Mutating an antibody Fv against Dictyostelium putative thioredoxin-5

Target, possibly one domain of the protein: MYKEPKNESEYEAELKNAPVAVVYLTATWCGPCRAIAPVFTNISNAPENSKITFFKVDVDALKKLPVCESLQGVPTFIAYRNGEEQERFSGANKVALENMVKKLL

Starting Fv: VH: EVQLQQSGTVLARPGTSVKMSCKASGYDLTKFHHHWVKQRPGQGLEWIGSIFPAQGKTNYKQKFKGKAKLTAVTSASTAYMEVNSLTNEDSAVYYCTRMVFRDDRDYWGQGTLVTVSA VL: DIQMTQTTSSLSASLGDRVTIGCRASQDILGAVNWYQQKPDGAVRLLIYYALNLASGVPSRFSGSGSGTHFSLTISNLEQEDIGTYFCHQFLDDVHTFGSGTKLEIK

Predicted starting complex, target first:
Amino acid sequence: MYKEPKNESEYEAELKNAPVAVVYLTATWCGPCRAIAPVFTNISNAPENSKITFFKVDVDALKKLPVCESLQGVPTFIAYRNGEEQERFSGANKVALENMVKKLL
Amino acid sequence: EVQLQQSGTVLARPGTSVKMSCKASGYDLTKFHHHWVKQRPGQGLEWIGSIFPAQGKTNYKQKFKGKAKLTAVTSASTAYMEVNSLTNEDSAVYYCTRMVFRDDRDYWGQGTLVTVSA
Amino acid sequence: DIQMTQTTSSLSASLGDRVTIGCRASQDILGAVNWYQQKPDGAVRLLIYYALNLASGVPSRFSGSGSGTHFSLTISNLEQEDIGTYFCHQFLDDVHTFGSGTKLEIK
């Protein structure tokens, strides 16, 4: 399951408390986002990934986050350990997302 | 103010290499992909490749693999492209760009003219 | 690599006209396409992002449409400043492709 914070303060607090996290940055107008969304949802629901906190962030809804202000595109996926960014990639790349999740396990 | 300032015109001979620069100001170079685009006289835009300096990750169009090399020096806020084994087909204007989505404006350098002649 | 085809290389129209420029992808690109304008002086400007969305500061007479493999840029009420060359650009994956461009001239 993924979390969908309602505002910037909630997101920042929940990310800080997550030992391991994957953040999916998306937008409603993004075709590639619609294509990868089922893959992200399935990965977030898989029992083997239960130690990872998954976030879905709409870049227009949380537009004041520093991470949303500096993006060059969606979808973007960011891996965190203890609030520290480990890696990121952009684009609807299933293999890249699967590999990112495996590295965090 | 975001700016991309590219290096000046190059006159080169066939078989040599050229390394051109793209200096970024007004933002953190490491947080954005930078793309390089070729345009021959009277021709369209041709994507060469991109670099994400934070990860050192590069991607190239197949025809430019081994022909172009993208690097960045983050302490100098500068991206570079080297084109080797120059021929007349490499005579072009080369743009660097920070392509962005939605309300953010794309930023394009002014271009670097490379002329290859014997 | 994904190919982007613009079959019309040049187009001539009158002030106030409605023009449509087409672009075809060699495979489904899921709307991962932008439209760019290059002015005669070489300056390049983003017009439409993700197939359908007007970029900030671009006049509302520009619009994008299409899905799958077929995409279009429409300019309504053509103005003198719209002279230039229009490119589609796909970014579905890490390797990008521009269309060959459509040059727009005013009669």

The site covers W29 and the helix at P32, loop residues V59 and D60, the stretch from C68 to V74, and the E85 to S90 strand. Binder residues are prefixed HC (heavy chain) or LC (light chain) and numbered sequentially along each chain; unprefixed residues are the target's. Initially, HC F101, HC R102, LC Y49 and LC Y50 surround W29, HC H33 hydrogen bonds to Q72, and CDR-H2 meets R88.

Every structure and binding outcome here comes from computation, with nothing measured experimentally. Each round mutates the incumbent, the best design so far, and is compared with it.

1. Following HC H33->K/LC Y50->I, predicted affinity decreases sharply. No reliable pose emerges. HC H33 in CDR-H1 had hydrogen bonded to Q72, while LC Y50 in CDR-L2 lay against W29, C30, P32 and V74 and hydrogen bonded to the V74 backbone. Isoleucine cannot offer that side-chain bond, but either mutation could be responsible.

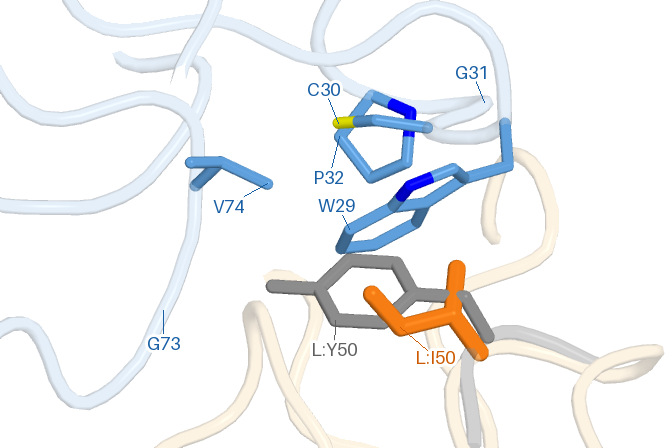
LC Y50->I, overlaid on the earlier pose near W29, C30, P32 and V74, with the old side chain gray, the new one orange and target residues blue. Throughout, dashed lines are the polar contacts of just the one model drawn; only those that persist from model to model count as bonds in the text.

2. HC A54->L improves predicted binding and becomes the incumbent. This CDR-H2 alanine had no consistent contact, whereas leucine reaches E85, plausibly covering the nonpolar part of its side chain. HC F52 also picks up E85, and the HC Q55 hydrogen bond moves from the backbone of R88 to that of Q86. HC H35 gains a bond to Q72 as HC H33 loses its backbone bond there.

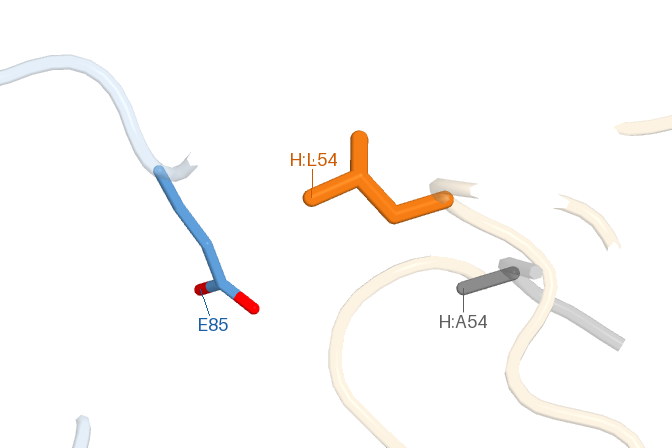
HC A54->L beside E85.

3. The HC L54->F variant's predicted affinity is about the same, so leucine stays. Phenylalanine rests on E85 just as leucine does, suggesting that extra bulk adds little once that residue is reached.

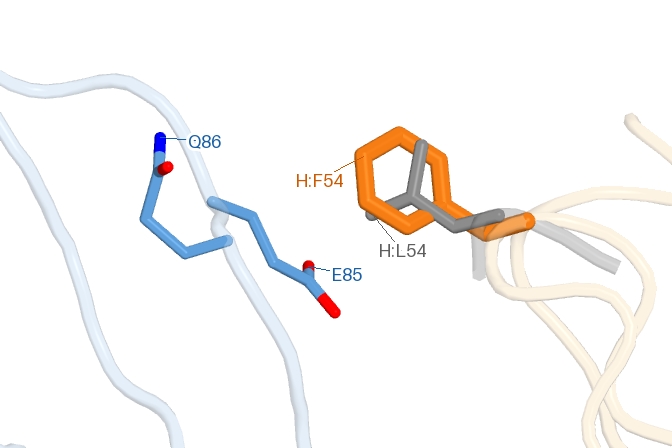
HC L54->F beside E85 and Q86.

4. The computed call for HC F52->L/LC Y50->L/LC N53->K is a large loss. The model cannot place this variant confidently. The mutations remove the HC F52 ring from E85 and R88 and the LC Y50 ring from W29, and put a charge at LC 53, which only grazed W29. Their effects cannot be separated.

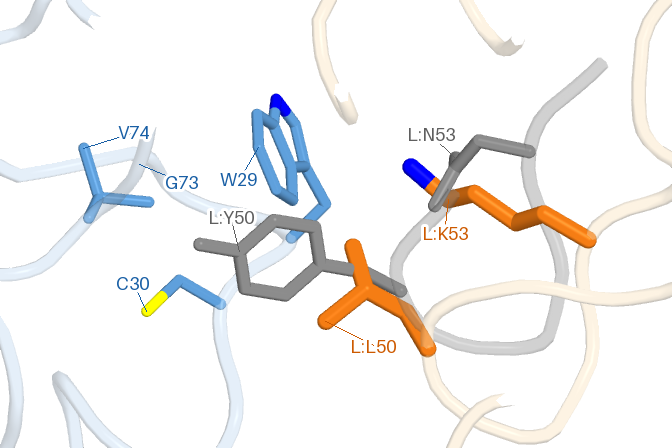
LC Y50->L/LC N53->K near W29, C30, G73 and V74.

5. The HC F101->Y/LC Y50->S change is predicted to hurt badly. Again there is no dependable pose. HC F101 in CDR-H3 had nestled against W29, L71, Q72 and G73, where an added hydroxyl might lack room or a partner. Serine at LC 50 is probably too short to reproduce tyrosine's bond to V74, so both mutations are suspects.

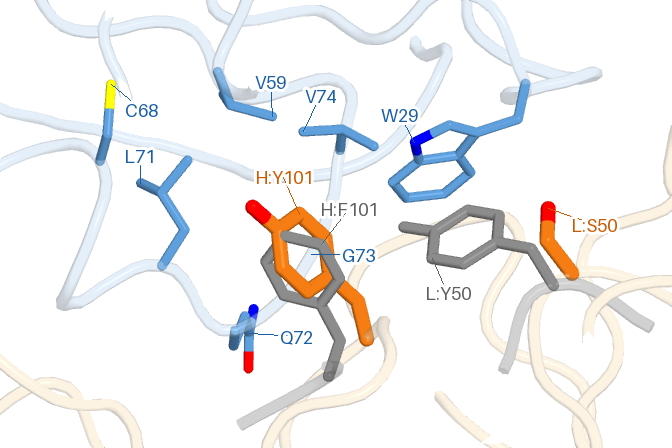
HC F101->Y/LC Y50->S near W29 and the L71 to V74 loop.

6. With HC F52->Y/HC L54->R/HC Q55->R, predicted affinity decreases. The new contacts look attractive: HC Y52 hydrogen bonds to R88, HC R54 forms a salt bridge with E85, and HC R55 bonds to the E85 and Q86 backbone. However, HC R54 also sits near the positive R88, and HC 52 no longer touches E85. Repulsion and the cost of shedding water from polar groups may outweigh the new bonds.

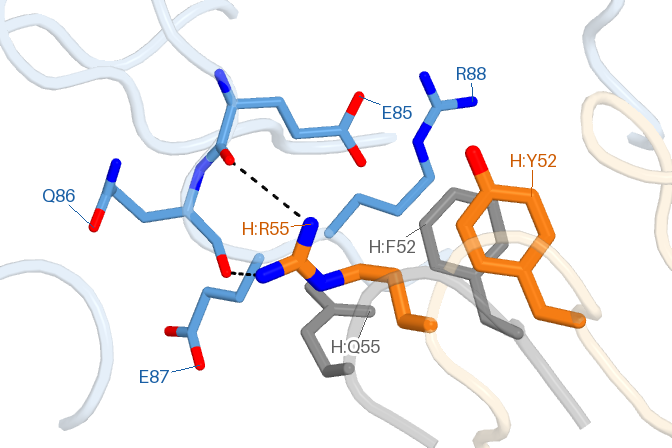
HC F52->Y/HC Q55->R along E85, Q86, E87 and R88.

7. Introduced alone, LC Y50->N severely impairs predicted binding. No trustworthy pose remains. Asparagine can hydrogen bond, but it lacks the reach and flat surface that tyrosine presented to W29, C30 and V74. In this incumbent, a short polar amide appears to be a poor substitute.

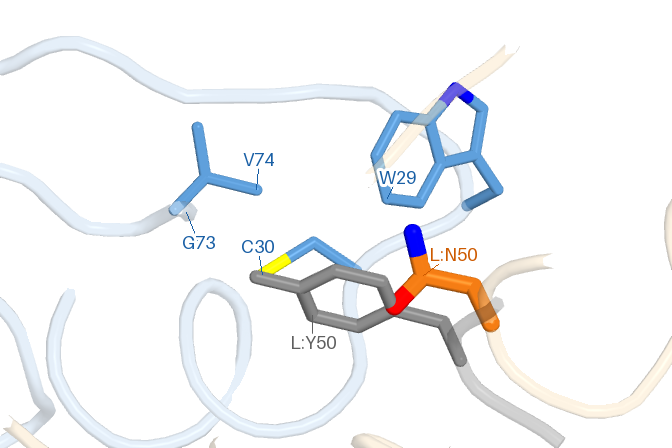
LC Y50->N near W29, C30, G73 and V74.

8. For HC V100->L/LC Y49->E/LC L92->F, predicted affinity is lower. HC 100 goes from brushing L71 to resting on S70, but framework residue LC 49 loses W29. In CDR-L3, LC 92 leaves P32 and only skims S90, G91 and A92. Giving up nonpolar contact with the tryptophan and proline is a plausible cause, although CDR-H2 also loses contacts with the strand.

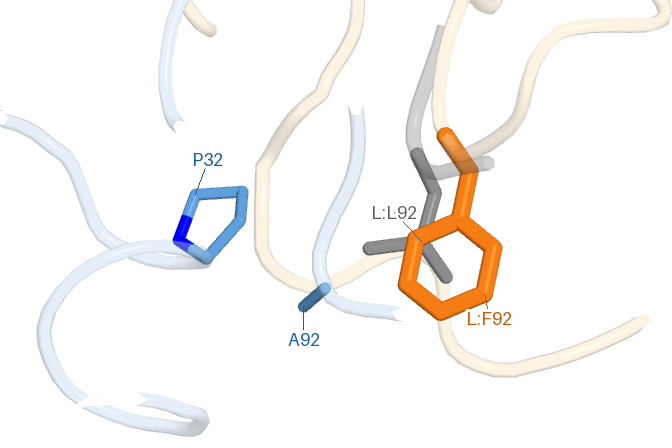
LC L92->F with P32 and A92.

9. The modelled call for HC F101->Y/LC Y50->K is a heavy loss. The variant has no convincing pose. Lysine replaces a ring with a flexible, charged chain beside the largely nonpolar W29, C30 and V74. Since HC F101->Y again accompanies an LC 50 mutation, its own effect remains unknown.

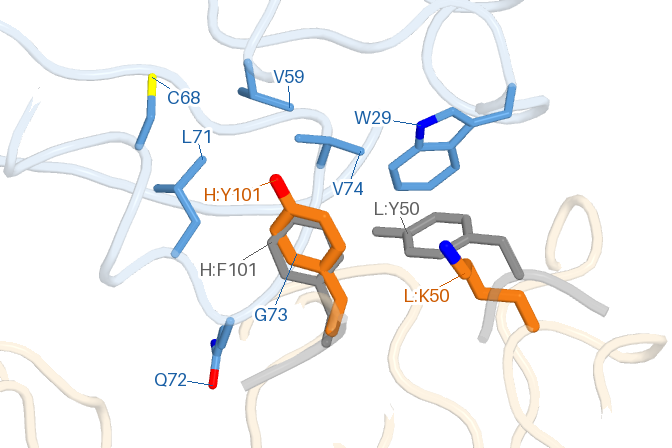
HC F101->Y/LC Y50->K near W29, L71, Q72, G73 and V74.

10. The HC Q55->L/HC V100->S/HC F101->L change seems to help predicted binding, and all three carry forward. HC L55 gives up the hydrogen bond to Q86 but lies along E85, Q86 and E87. HC L101 keeps W29, Q72 and G73 while losing L71, and HC 100 stays peripheral. LC D94 also gains a bond to the S90 backbone. Broader nonpolar coverage of the strand may contribute, but no mutation is tested separately.

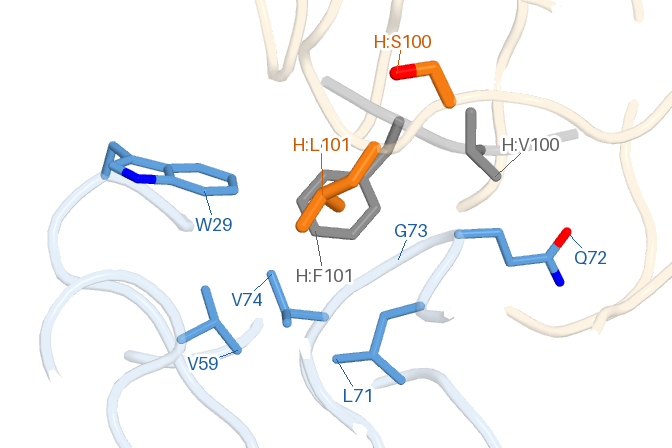
HC V100->S/HC F101->L near W29, L71, Q72 and G73.

11. After LC Y50->A/LC F91->I, predicted affinity increases, making this the incumbent. Alanine keeps W29 but gives up C30, P32 and V74, including the backbone bond. LC 91 has no consistent target contact before or after. Elsewhere, HC F32 reaches E69, HC H33 hydrogen bonds to R88, and HC F52 regains E85.

The local contacts don't explain the gain, though the Fv may be settling differently. Tyrosine is evidently dispensable here, and the contrast with earlier LC 50 variants could reflect alanine itself, LC I91 or the round 10 mutations.

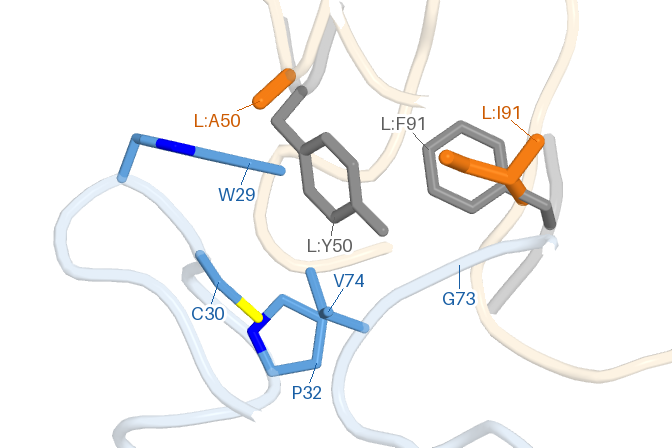
LC Y50->A/LC F91->I near W29, C30, P32 and V74.

12. On its own, HC F52->T is predicted to impair binding greatly. No credible pose is found. Phenylalanine had spanned E85 and R88, and the small, branched threonine probably cannot cover the same stretch of strand.

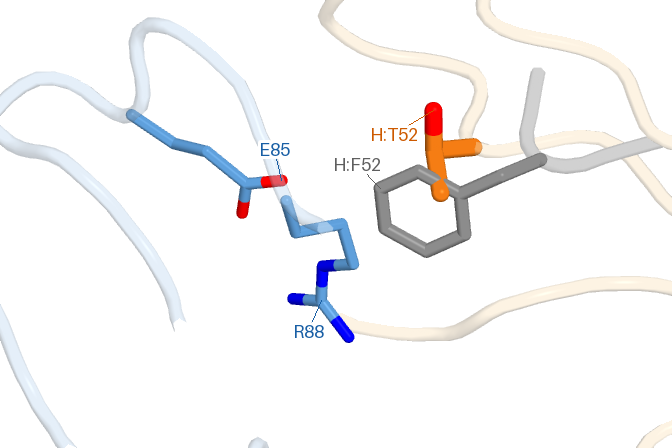
HC F52->T near E85 and R88.

13. The HC R102->L variant's expected affinity is far lower. Its placement is uncertain. This CDR-H3 arginine lay against W29, hydrogen bonded to the V59 backbone and formed a salt bridge with D60. Leucine can supply neither polar interaction, which suggests they help anchor the loop.

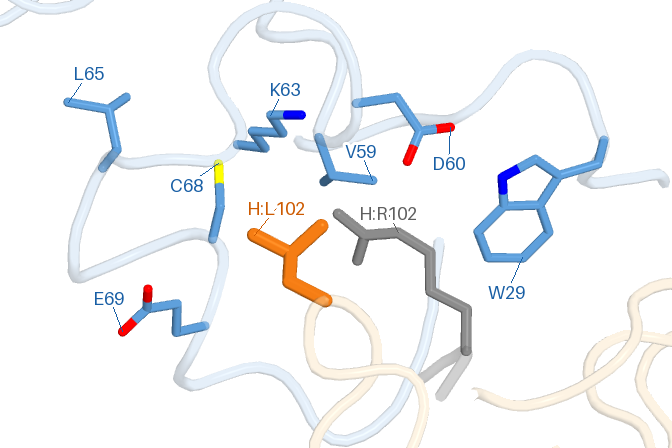
HC R102->L, overlaid on the earlier pose near W29, V59, D60 and K63.

14. For HC L101->E/LC H96->N, the computed call is a major loss. The model settles on no reliable pose. In the incumbent, HC L101 sits against L71 and G73, while LC H96 only brushes Q72. Burying a carboxylate against that uncharged loop is the likelier problem, though the pair leaves this unproven.

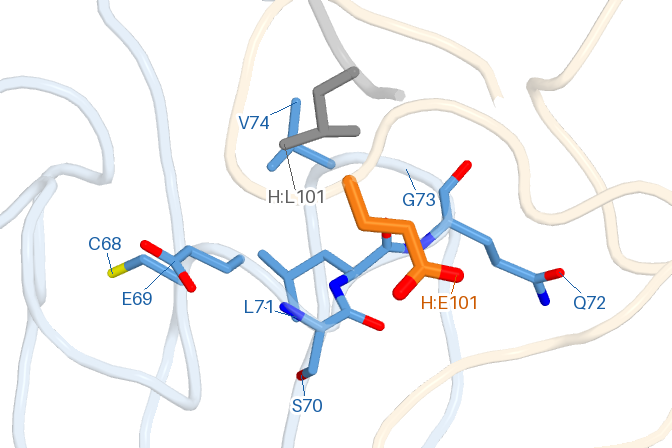
HC L101->E, overlaid on the earlier pose near L71, Q72, G73 and V74.

15. The LC I29->V/LC Y49->L change seems to do little to predicted binding, and the incumbent stays. LC 29 still grazes P32, and leucine at LC 49 keeps the W29 contact that glutamate lost in round 8. A nonpolar side chain may be enough there. A new salt bridge from HC R105 to E69 brings no clear overall gain.

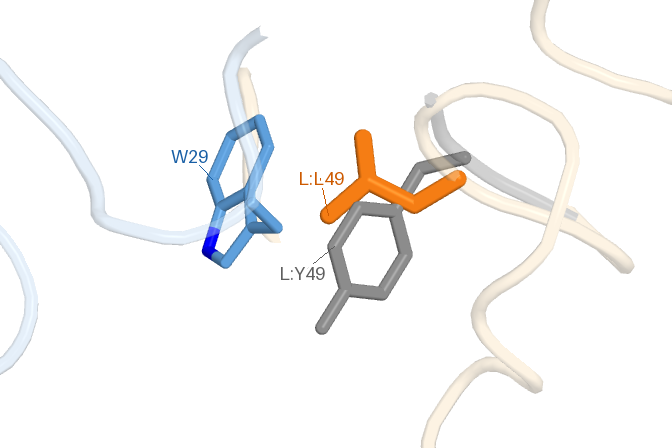
LC Y49->L beside W29.

The best design is the round 11 incumbent, carrying HC A54->L/HC Q55->L/HC V100->S/HC F101->L/LC Y50->A/LC F91->I. It has a confidently modelled interface and is predicted to bind far better than the starting Fv.

Final Fv: VH: EVQLQQSGTVLARPGTSVKMSCKASGYDLTKFHHHWVKQRPGQGLEWIGSIFPLLGKTNYKQKFKGKAKLTAVTSASTAYMEVNSLTNEDSAVYYCTRMSLRDDRDYWGQGTLVTVSA VL: DIQMTQTTSSLSASLGDRVTIGCRASQDILGAVNWYQQKPDGAVRLLIYAALNLASGVPSRFSGSGSGTHFSLTISNLEQEDIGTYFCHQILDDVHTFGSGTKLEIK

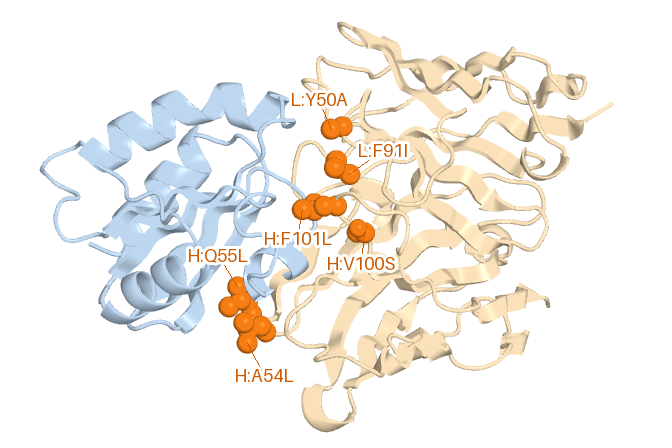
The whole final complex, with the target pale blue, the binder pale orange and side chains that differ from the start as orange spheres.

For this target, the predictions favor nonpolar coverage held in place by well-matched polar contacts. Along the E85 to R88 strand, that means phenylalanine at HC 52, leucine or phenylalanine at HC 54, and leucine at HC 55, the last supported only in combination. Arginine at HC 102 suits V59 and D60, and leucine at HC 101 fits against L71 and G73. The best design also uses HC H33 to hydrogen bond to R88, HC H35 to Q72, and LC D94 to Q72 and S90.

Around W29 and P32, they favor tyrosine or leucine at LC 49, with leucines retained at LC 30 and LC 92. LC 50 depends on context: tyrosine holds up in the earlier designs, while alanine succeeds alongside LC I91 in the later one.

The clearest things to avoid, each tested singly, are threonine at HC 52, leucine at HC 102 and asparagine at LC 50. Combined mutations also argue against glutamate at HC 101 or LC 49, and against crowding arginines into CDR-H2 near R88.